# Changing a minibinder against a gamma carbonic anhydrase family protein

The surface this binder covers lies on a bacterial gamma carbonic anhydrase family protein. It takes in a helix bearing greasy and acidic side chains, along with nearby strands and loops.

Target: MILKYRNKTPVIDDTSLVVENATLIGEVYVGQYSSIWFSAVLRADLDYISIGNHTSVQDGTVIHVAENLPTKVGNYVTIGHGAILHGCIVKDNALIGSGANILDEVVIGENSIIAAGTVVTPKTVIPANSMVMGIPGKVVREITQEERFLLREHAAAYVELMKNYKLGG

Starting binder, 83 residues: GLLRRLVRLLREIAAAEDPEERRELLEEYEEVYREAVRAYREKRKEMSAKRRAGKGDPEAEAELATAEELMAHALDLARRAAR

The two are predicted to dock like this:
Amino acid sequence: MILKYRNKTPVIDDTSLVVENATLIGEVYVGQYSSIWFSAVLRADLDYISIGNHTSVQDGTVIHVAENLPTKVGNYVTIGHGAILHGCIVKDNALIGSGANILDEVVIGENSIIAAGTVVTPKTVIPANSMVMGIPGKVVREITQEERFLLREHAAAYVELMKNYKLGG
Amino acid sequence: GLLRRLVRLLREIAAAEDPEERRELLEEYEEVYREAVRAYREKRKEMSAKRRAGKGDPEAEAELATAEELMAHALDLARRAAR
Repeated sequence: MILKYRNKTPVIDDTSLVVENATLIGEVYVGQYSSIWFSAVLRADLDYISIGNHTSVQDGTVIHVAENLPTKVGNYVTIGHGAILHGCIVKDNALIGSGANILDEVVIGENSIIAAGTVVTPKTVIPANSMVMGIPGKVVREITQEERFLLREHAAAYVELMKNYKLGG
Repeated sequence: GLLRRLVRLLREIAAAEDPEERRELLEEYEEVYREAVRAYREKRKEMSAKRRAGKGDPEAEAELATAEELMAHALDLARRAAR
């Protein structure tokens, strides 16, 4: 469901997938080969939401913004099921684990993994290549070479999956 | 470990030019993948039991859930690479 708000309509690249029951409202940008999955809600009514290229926003994820705090998601990002992103920046090649909460003014550095269920509290800046866990989220180690390889391959898998959905399966 | 073996095999599948070699590597990948899934399933059962007993380890659970998430489409990736 694609909804206009104050003369702003989501801008969705022709190569991307937005499933029928996903809800996108207002100034939302979705880049090339990205996908917005079932029951996801992207509500850009106080500032914009940008989703880069080759990025998946998985089932039940909620993305919102605050006044003067857009939510910006880079390229090759995987946003796991039921995540909450609110007024934050997620740089390229990151994984936001299922059920994680990324709150206002947080920056997730590139190639970082936010473990499932983590709550990254406001104004936290996570360096590149970090493994983050807990409530509140703390860097517990650097990403391994194997994890970094799988981050990109996992994003690529979602590109292939969304292509299959566009073709009817 | 099992994750390292899977990454190595996926790279070997992607690099192989001979379709028969790709098929053989995919068969090995599928065996290692099944082993990894069984190992994660057993870890999940152990962690659920510990949590119910009041001996939960939230960091270990988060790490397992993250590994499961990274593995969710690994078999499809290997099949695509072997095509």

The binder's helix 1 rests on target E146, F149 and L150, while its helix 3 stretches from target M133 to E160. All structures and outcomes here come from computer predictions, with nothing measured. Each round is compared with the baseline, the best design so far.

## Helix 3 against the target's leucines and strands

Round 1. Does R4K/L70E make a better binder?

Result: No, it is predicted to be far worse, with no reliable placement on the target. Binder R4 forms a salt bridge with target E146, and binder L70 nestles against target L95 and L150. Lysine keeps the charge, so an acid among leucines is the likelier problem.

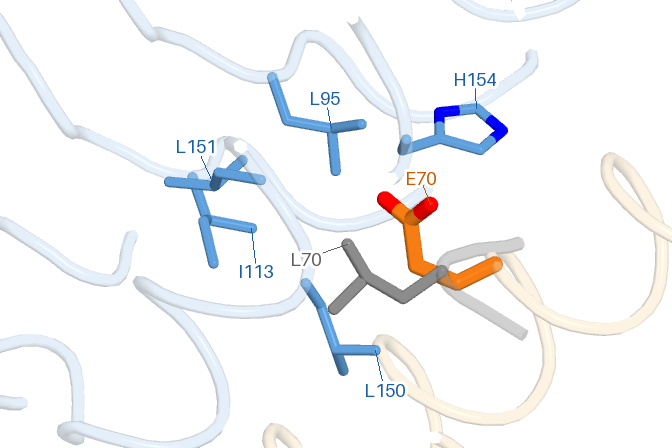
L70E near target L95, L150 and L151, with the old side chain gray, the new one orange and target residues blue. Only one of the repeated predictions is pictured each time, with dashes for its possible hydrogen bonds; the discussion ignores those that don't recur across predictions.

Round 2. With E59Q/E63D, would the binder hold on more firmly?

Result: No, less firmly in the prediction, and its position is uncertain. Both binder glutamates lie against target M133, and E63 also pairs with target R141. The shorter aspartate may not reach that partner, though E59Q could contribute.

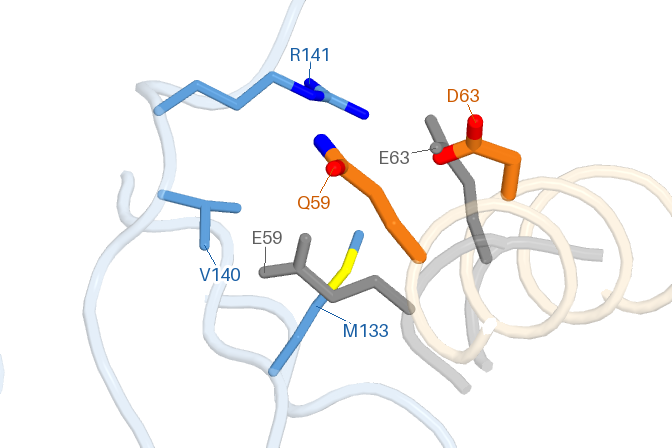
E63D and E59Q, overlaid on the earlier pose, with target M133, V140 and R141.

Round 3. Imagine the baseline with E59V/L70A. How does its affinity compare?

Result: Predicted affinity is far lower, and no clear binding arrangement emerges. Valine shortens the side chain facing target M133, while alanine probably leaves a gap beside target L95 and L150.

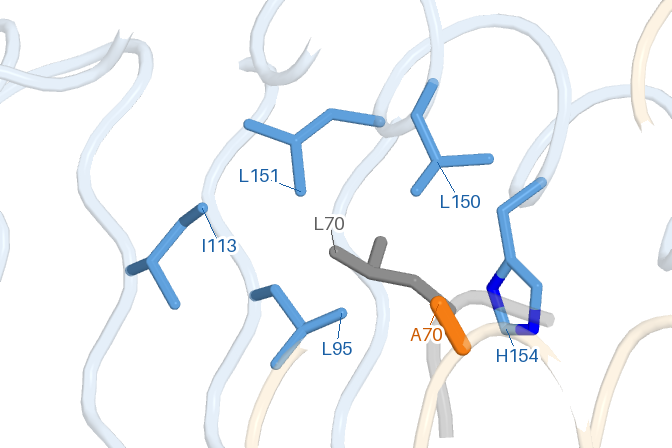
L70A near target L95, L150 and L151.

## Around target Y158 and the ends of the site

Round 4. Does A72E/H73L improve the binder?

Result: No, it is computed to be worse and cannot be placed confidently. Binder A72 has no consistent contact, whereas H73 leans on target Y158 and hydrogen-bonds to it. Leucine offers neither a ring nor a polar group, though the new acid could also hurt.

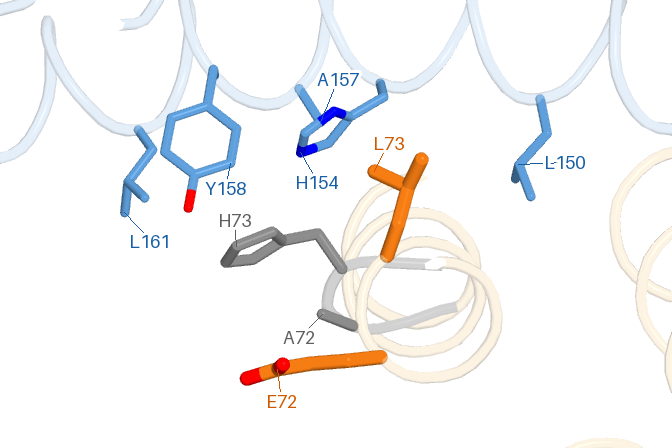
H73L and A72E near target H154, A157 and Y158.

Round 5. Would L3M/E63Y give a firmer hold?

Result: No, the modelled hold is weaker and the pose unreliable. Methionine reshapes binder L3's greasy contact with target L150. Tyrosine lacks binder E63's charge for pairing with target R141, a plausible cause.

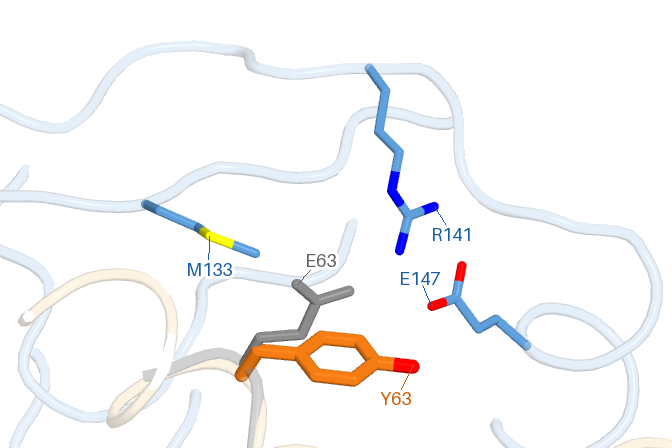
E63Y near target M133, R141 and E147.

Round 6. Suppose only R4K/H73V differs. What happens to affinity?

Result: It is predicted to fall, with no trustworthy pose. Lysine could still pair with target E146, but valine is short, suits helices poorly and probably cannot cover target Y158 as histidine does.

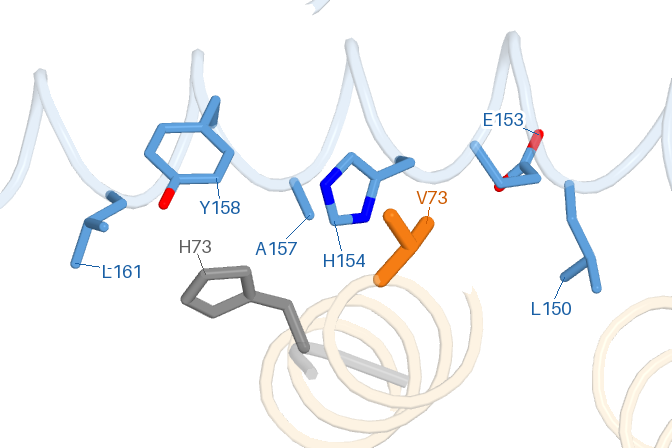
H73V, overlaid on the earlier pose, near target H154, A157 and Y158.

Round 7. Does A62R/L77M make a better binder?

Result: No, a far worse one by prediction, with no dependable placement. Binder A62 just grazes target A115 and A116, where arginine may be too bulky. Methionine also alters binder L77's fit against target E153 and A157.

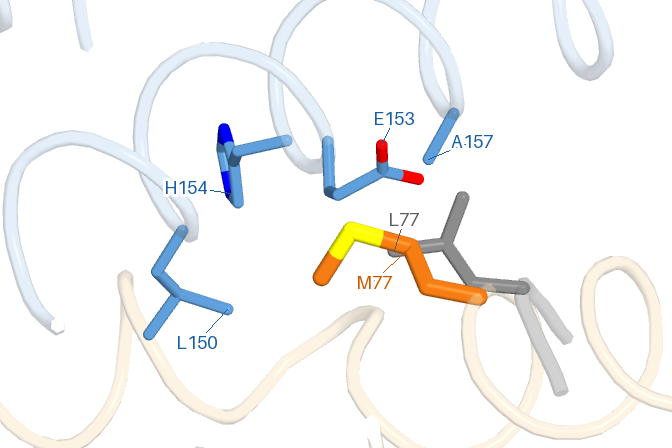
L77M near target E153 and A157.

Round 8. With R4Y/R80K, would the binder grip more firmly?

Result: No, about as firmly as before in the model, so the baseline stays. Binder Y4 still touches target E146 but loses the salt bridge, while binder K80 gains one with target E160. Among other shifts, binder L70 reaches target L151 and binder H73 loses its hydrogen bond. Gains and losses may cancel.

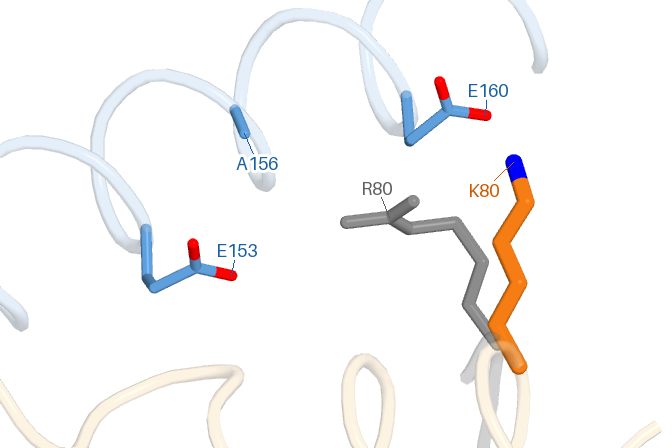
R80K near target A156 and E160.

Round 9. Picture the baseline with E63I/H73L. How does affinity compare?

Result: It is predicted to be far lower, and the pose is in doubt. The acid facing target R141 and the ring against target Y158 both give way to greasy side chains, and either loss could matter.

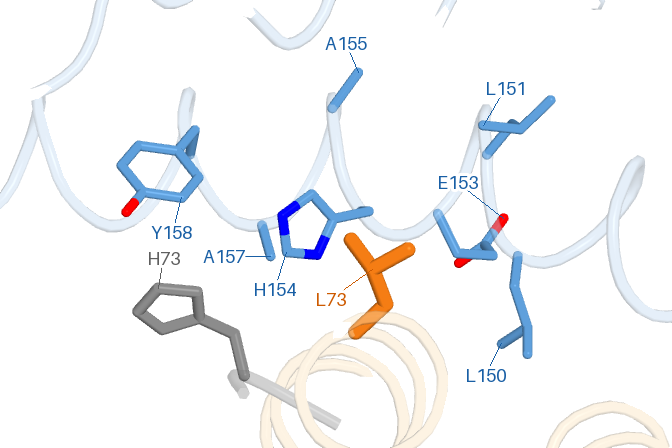
H73L, overlaid on the earlier pose, near target H154, A157 and Y158.

## Along the target's helix

Round 10. Does L10M/A39E improve the binder?

Result: Yes, it is predicted to be far better and becomes the baseline. Binder M10 rests on target F149 as leucine did, and position 39, in helix 2, has no steady contact either way. Elsewhere, binder L70 gains target L151, R80 forms a salt bridge with target E160, and E69 gains a backbone hydrogen bond with target H154, while H73 loses its bond to target Y158. Flexible methionine may suit the aromatic ring, but similar shifts appear in round 8, so the contacts leave the gain largely unexplained.

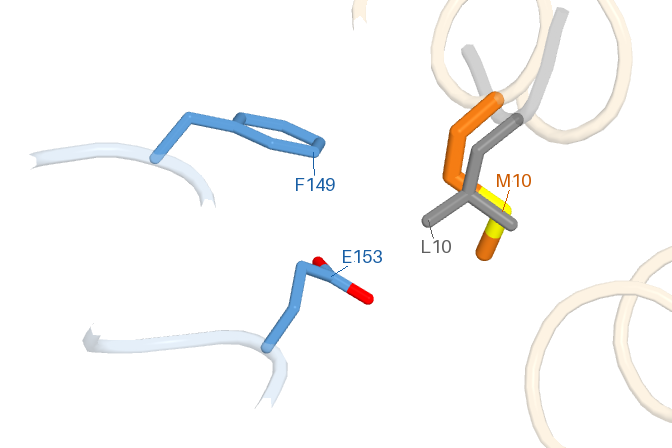
L10M near target F149 and E153.

Round 11. Would E69S/L77E make the hold firmer?

Result: No, the predicted hold is weaker, and the binder sits differently. Binder E69's bonds with target S98 and H154 give way to a serine bond to the backbone of target A116. Binder E77 leaves target E153 and A157, meets target H81 and Y158, and lies near the like charge of target D59. An acid seems ill suited to these acidic surroundings.

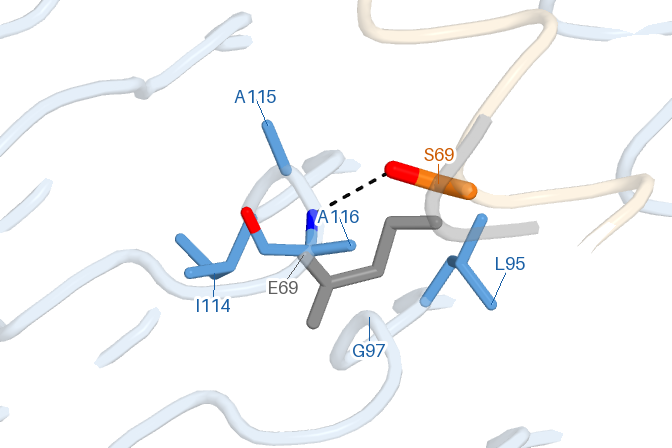
E69S, with the old binder overlaid on the new pose, near target L95, G97 and A116.

Round 12. Imagine adding L3N/R80K. How does affinity compare?

Result: Computed affinity is far lower, with no convincing placement. Binder R80 pairs with target E160, which lysine also manages in round 8. Suspicion therefore falls on polar asparagine replacing binder L3 against target L150.

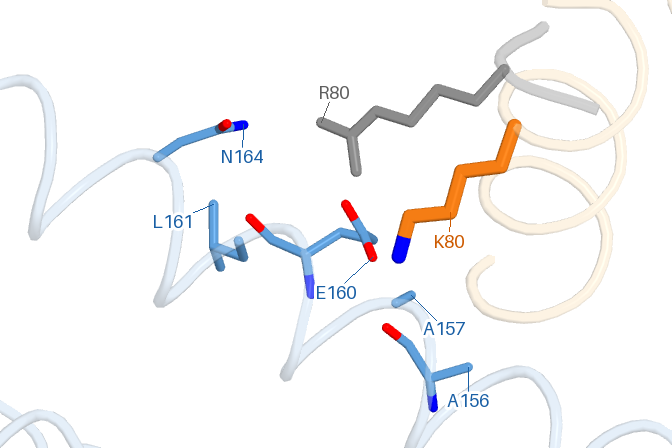
R80K, overlaid on the earlier pose, near target E160 and N164.

## The two ends of helix 3

Round 13. Does R4M/A62I make a better binder?

Result: No, a worse one in the prediction. Binder M4 touches target E146 without a salt bridge. Binder I62 meets target M133 as alanine now does, but binder L70 loses target L95. The extra bulk may nudge helix 3 away, and the lost charge may add to the cost.

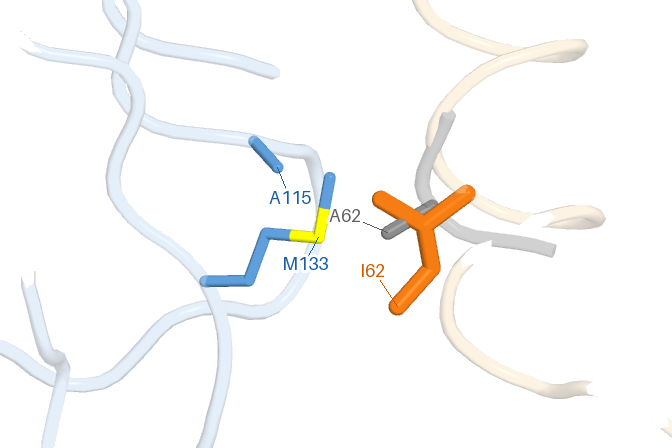
A62I near target A115 and M133.

Round 14. With E63R/A72V, would the binder hold more firmly?

Result: No, far less firmly by prediction, and its position is unresolved. Binder E63 sits near target E147's like charge, but arginine would trade the salt bridge with target R141 for repulsion. Valine also adds bulk where binder A72 brushes target H154.

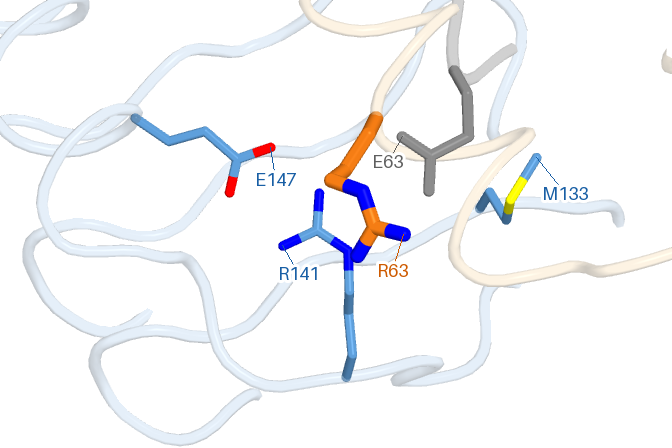
E63R near target M133, R141 and E147.

Round 15. Suppose only A72S/L77H differs. What happens to affinity?

Result: Predicted affinity rises, and this becomes the baseline. Binder S72 only brushes target H154, as alanine does. Binder H77 keeps leucine's contacts with target E153 and A157, reaches E160, and hydrogen-bonds to both glutamates. Those bonds are the likely gain, though the changes are not tried separately.

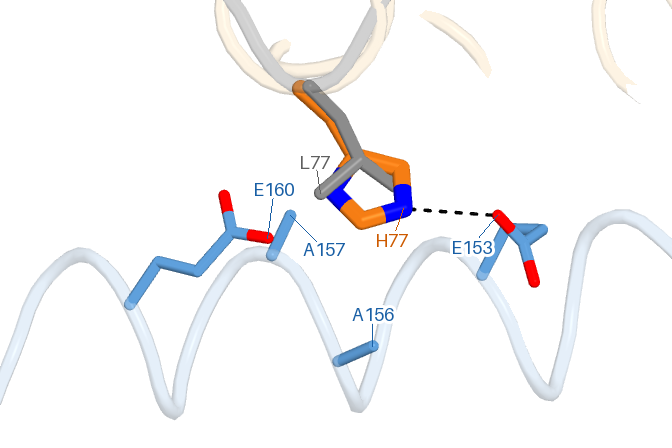
L77H near target E153, A157 and E160.

Round 16. Does M71L/H77F improve the binder?

Result: No, it is predicted to be far worse, with no reliable pose. Leucine keeps binder position 71 greasy beside target L150. Phenylalanine keeps a ring at 77 but cannot hydrogen-bond to target E153 and E160, which may explain the drop.

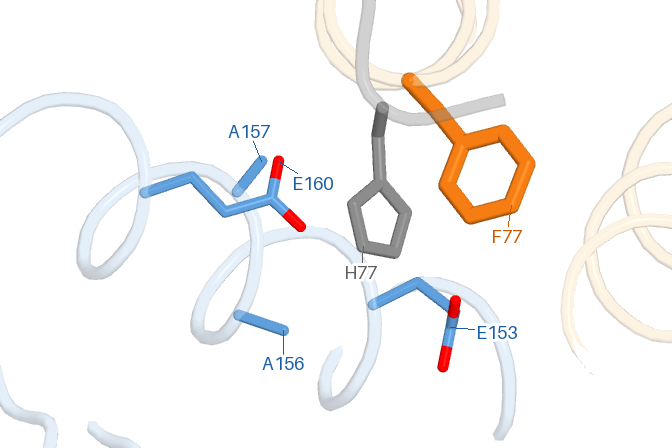
H77F, overlaid on the earlier pose, near target E153, A157 and E160.

Round 17. Would E59K/M71L give a firmer hold?

Result: Yes, firmer in the model, and both changes are kept. Binder K59 lies along target M133 and also reaches V140, perhaps thanks to its longer carbon chain. Binder L71 retains target L150, and binder E69 gains contact with target L95. Since M71L is tolerated here, H77F looks the likelier cause in round 16.

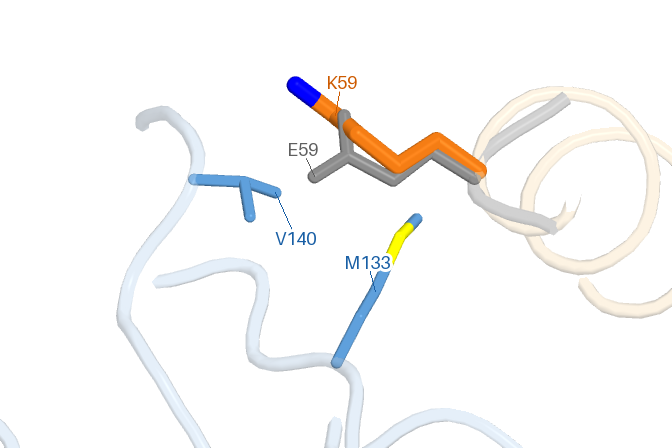
E59K near target M133 and V140.

## What this target wants

The best design carries L10M/A39E/E59K/M71L/A72S/L77H. It is predicted to bind far better than the start, with a confidently modelled interface.

Final binder: GLLRRLVRLMREIAAAEDPEERRELLEEYEEVYREAVREYREKRKEMSAKRRAGKGDPKAEAELATAEELLSHALDHARRAAR

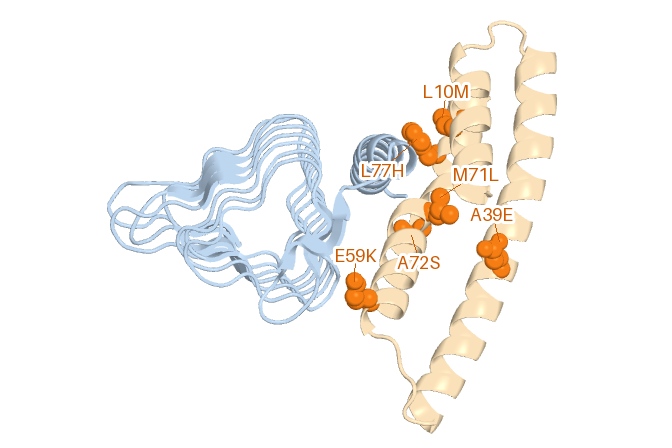
The final complex, with the target pale blue, the binder pale orange and side chains that differ from the start as orange spheres.

Because changes come in pairs, each position's role is inferred. The predictions favor a greasy core: binder L3, V7, L70 and L71 around target L150, with L70 also reaching target L95 and L151, and M10 on target F149.

Around that core, they favor matched polar partners. Binder E63 pairs with target R141, R4 with target E146, and E69 and S72 with target H154. Binder H73 rests on target Y158, while H77 bridges target E153 and E160 and R80 lies against E160. By target M133, they favor a long lysine at binder position 59 and a small alanine at 62.

They suggest avoiding polar residues at binder position 3, a charged or small one at 70, bulk at 62, any of the tried replacements for E63 or H73, and an acid or a purely greasy ring at 77.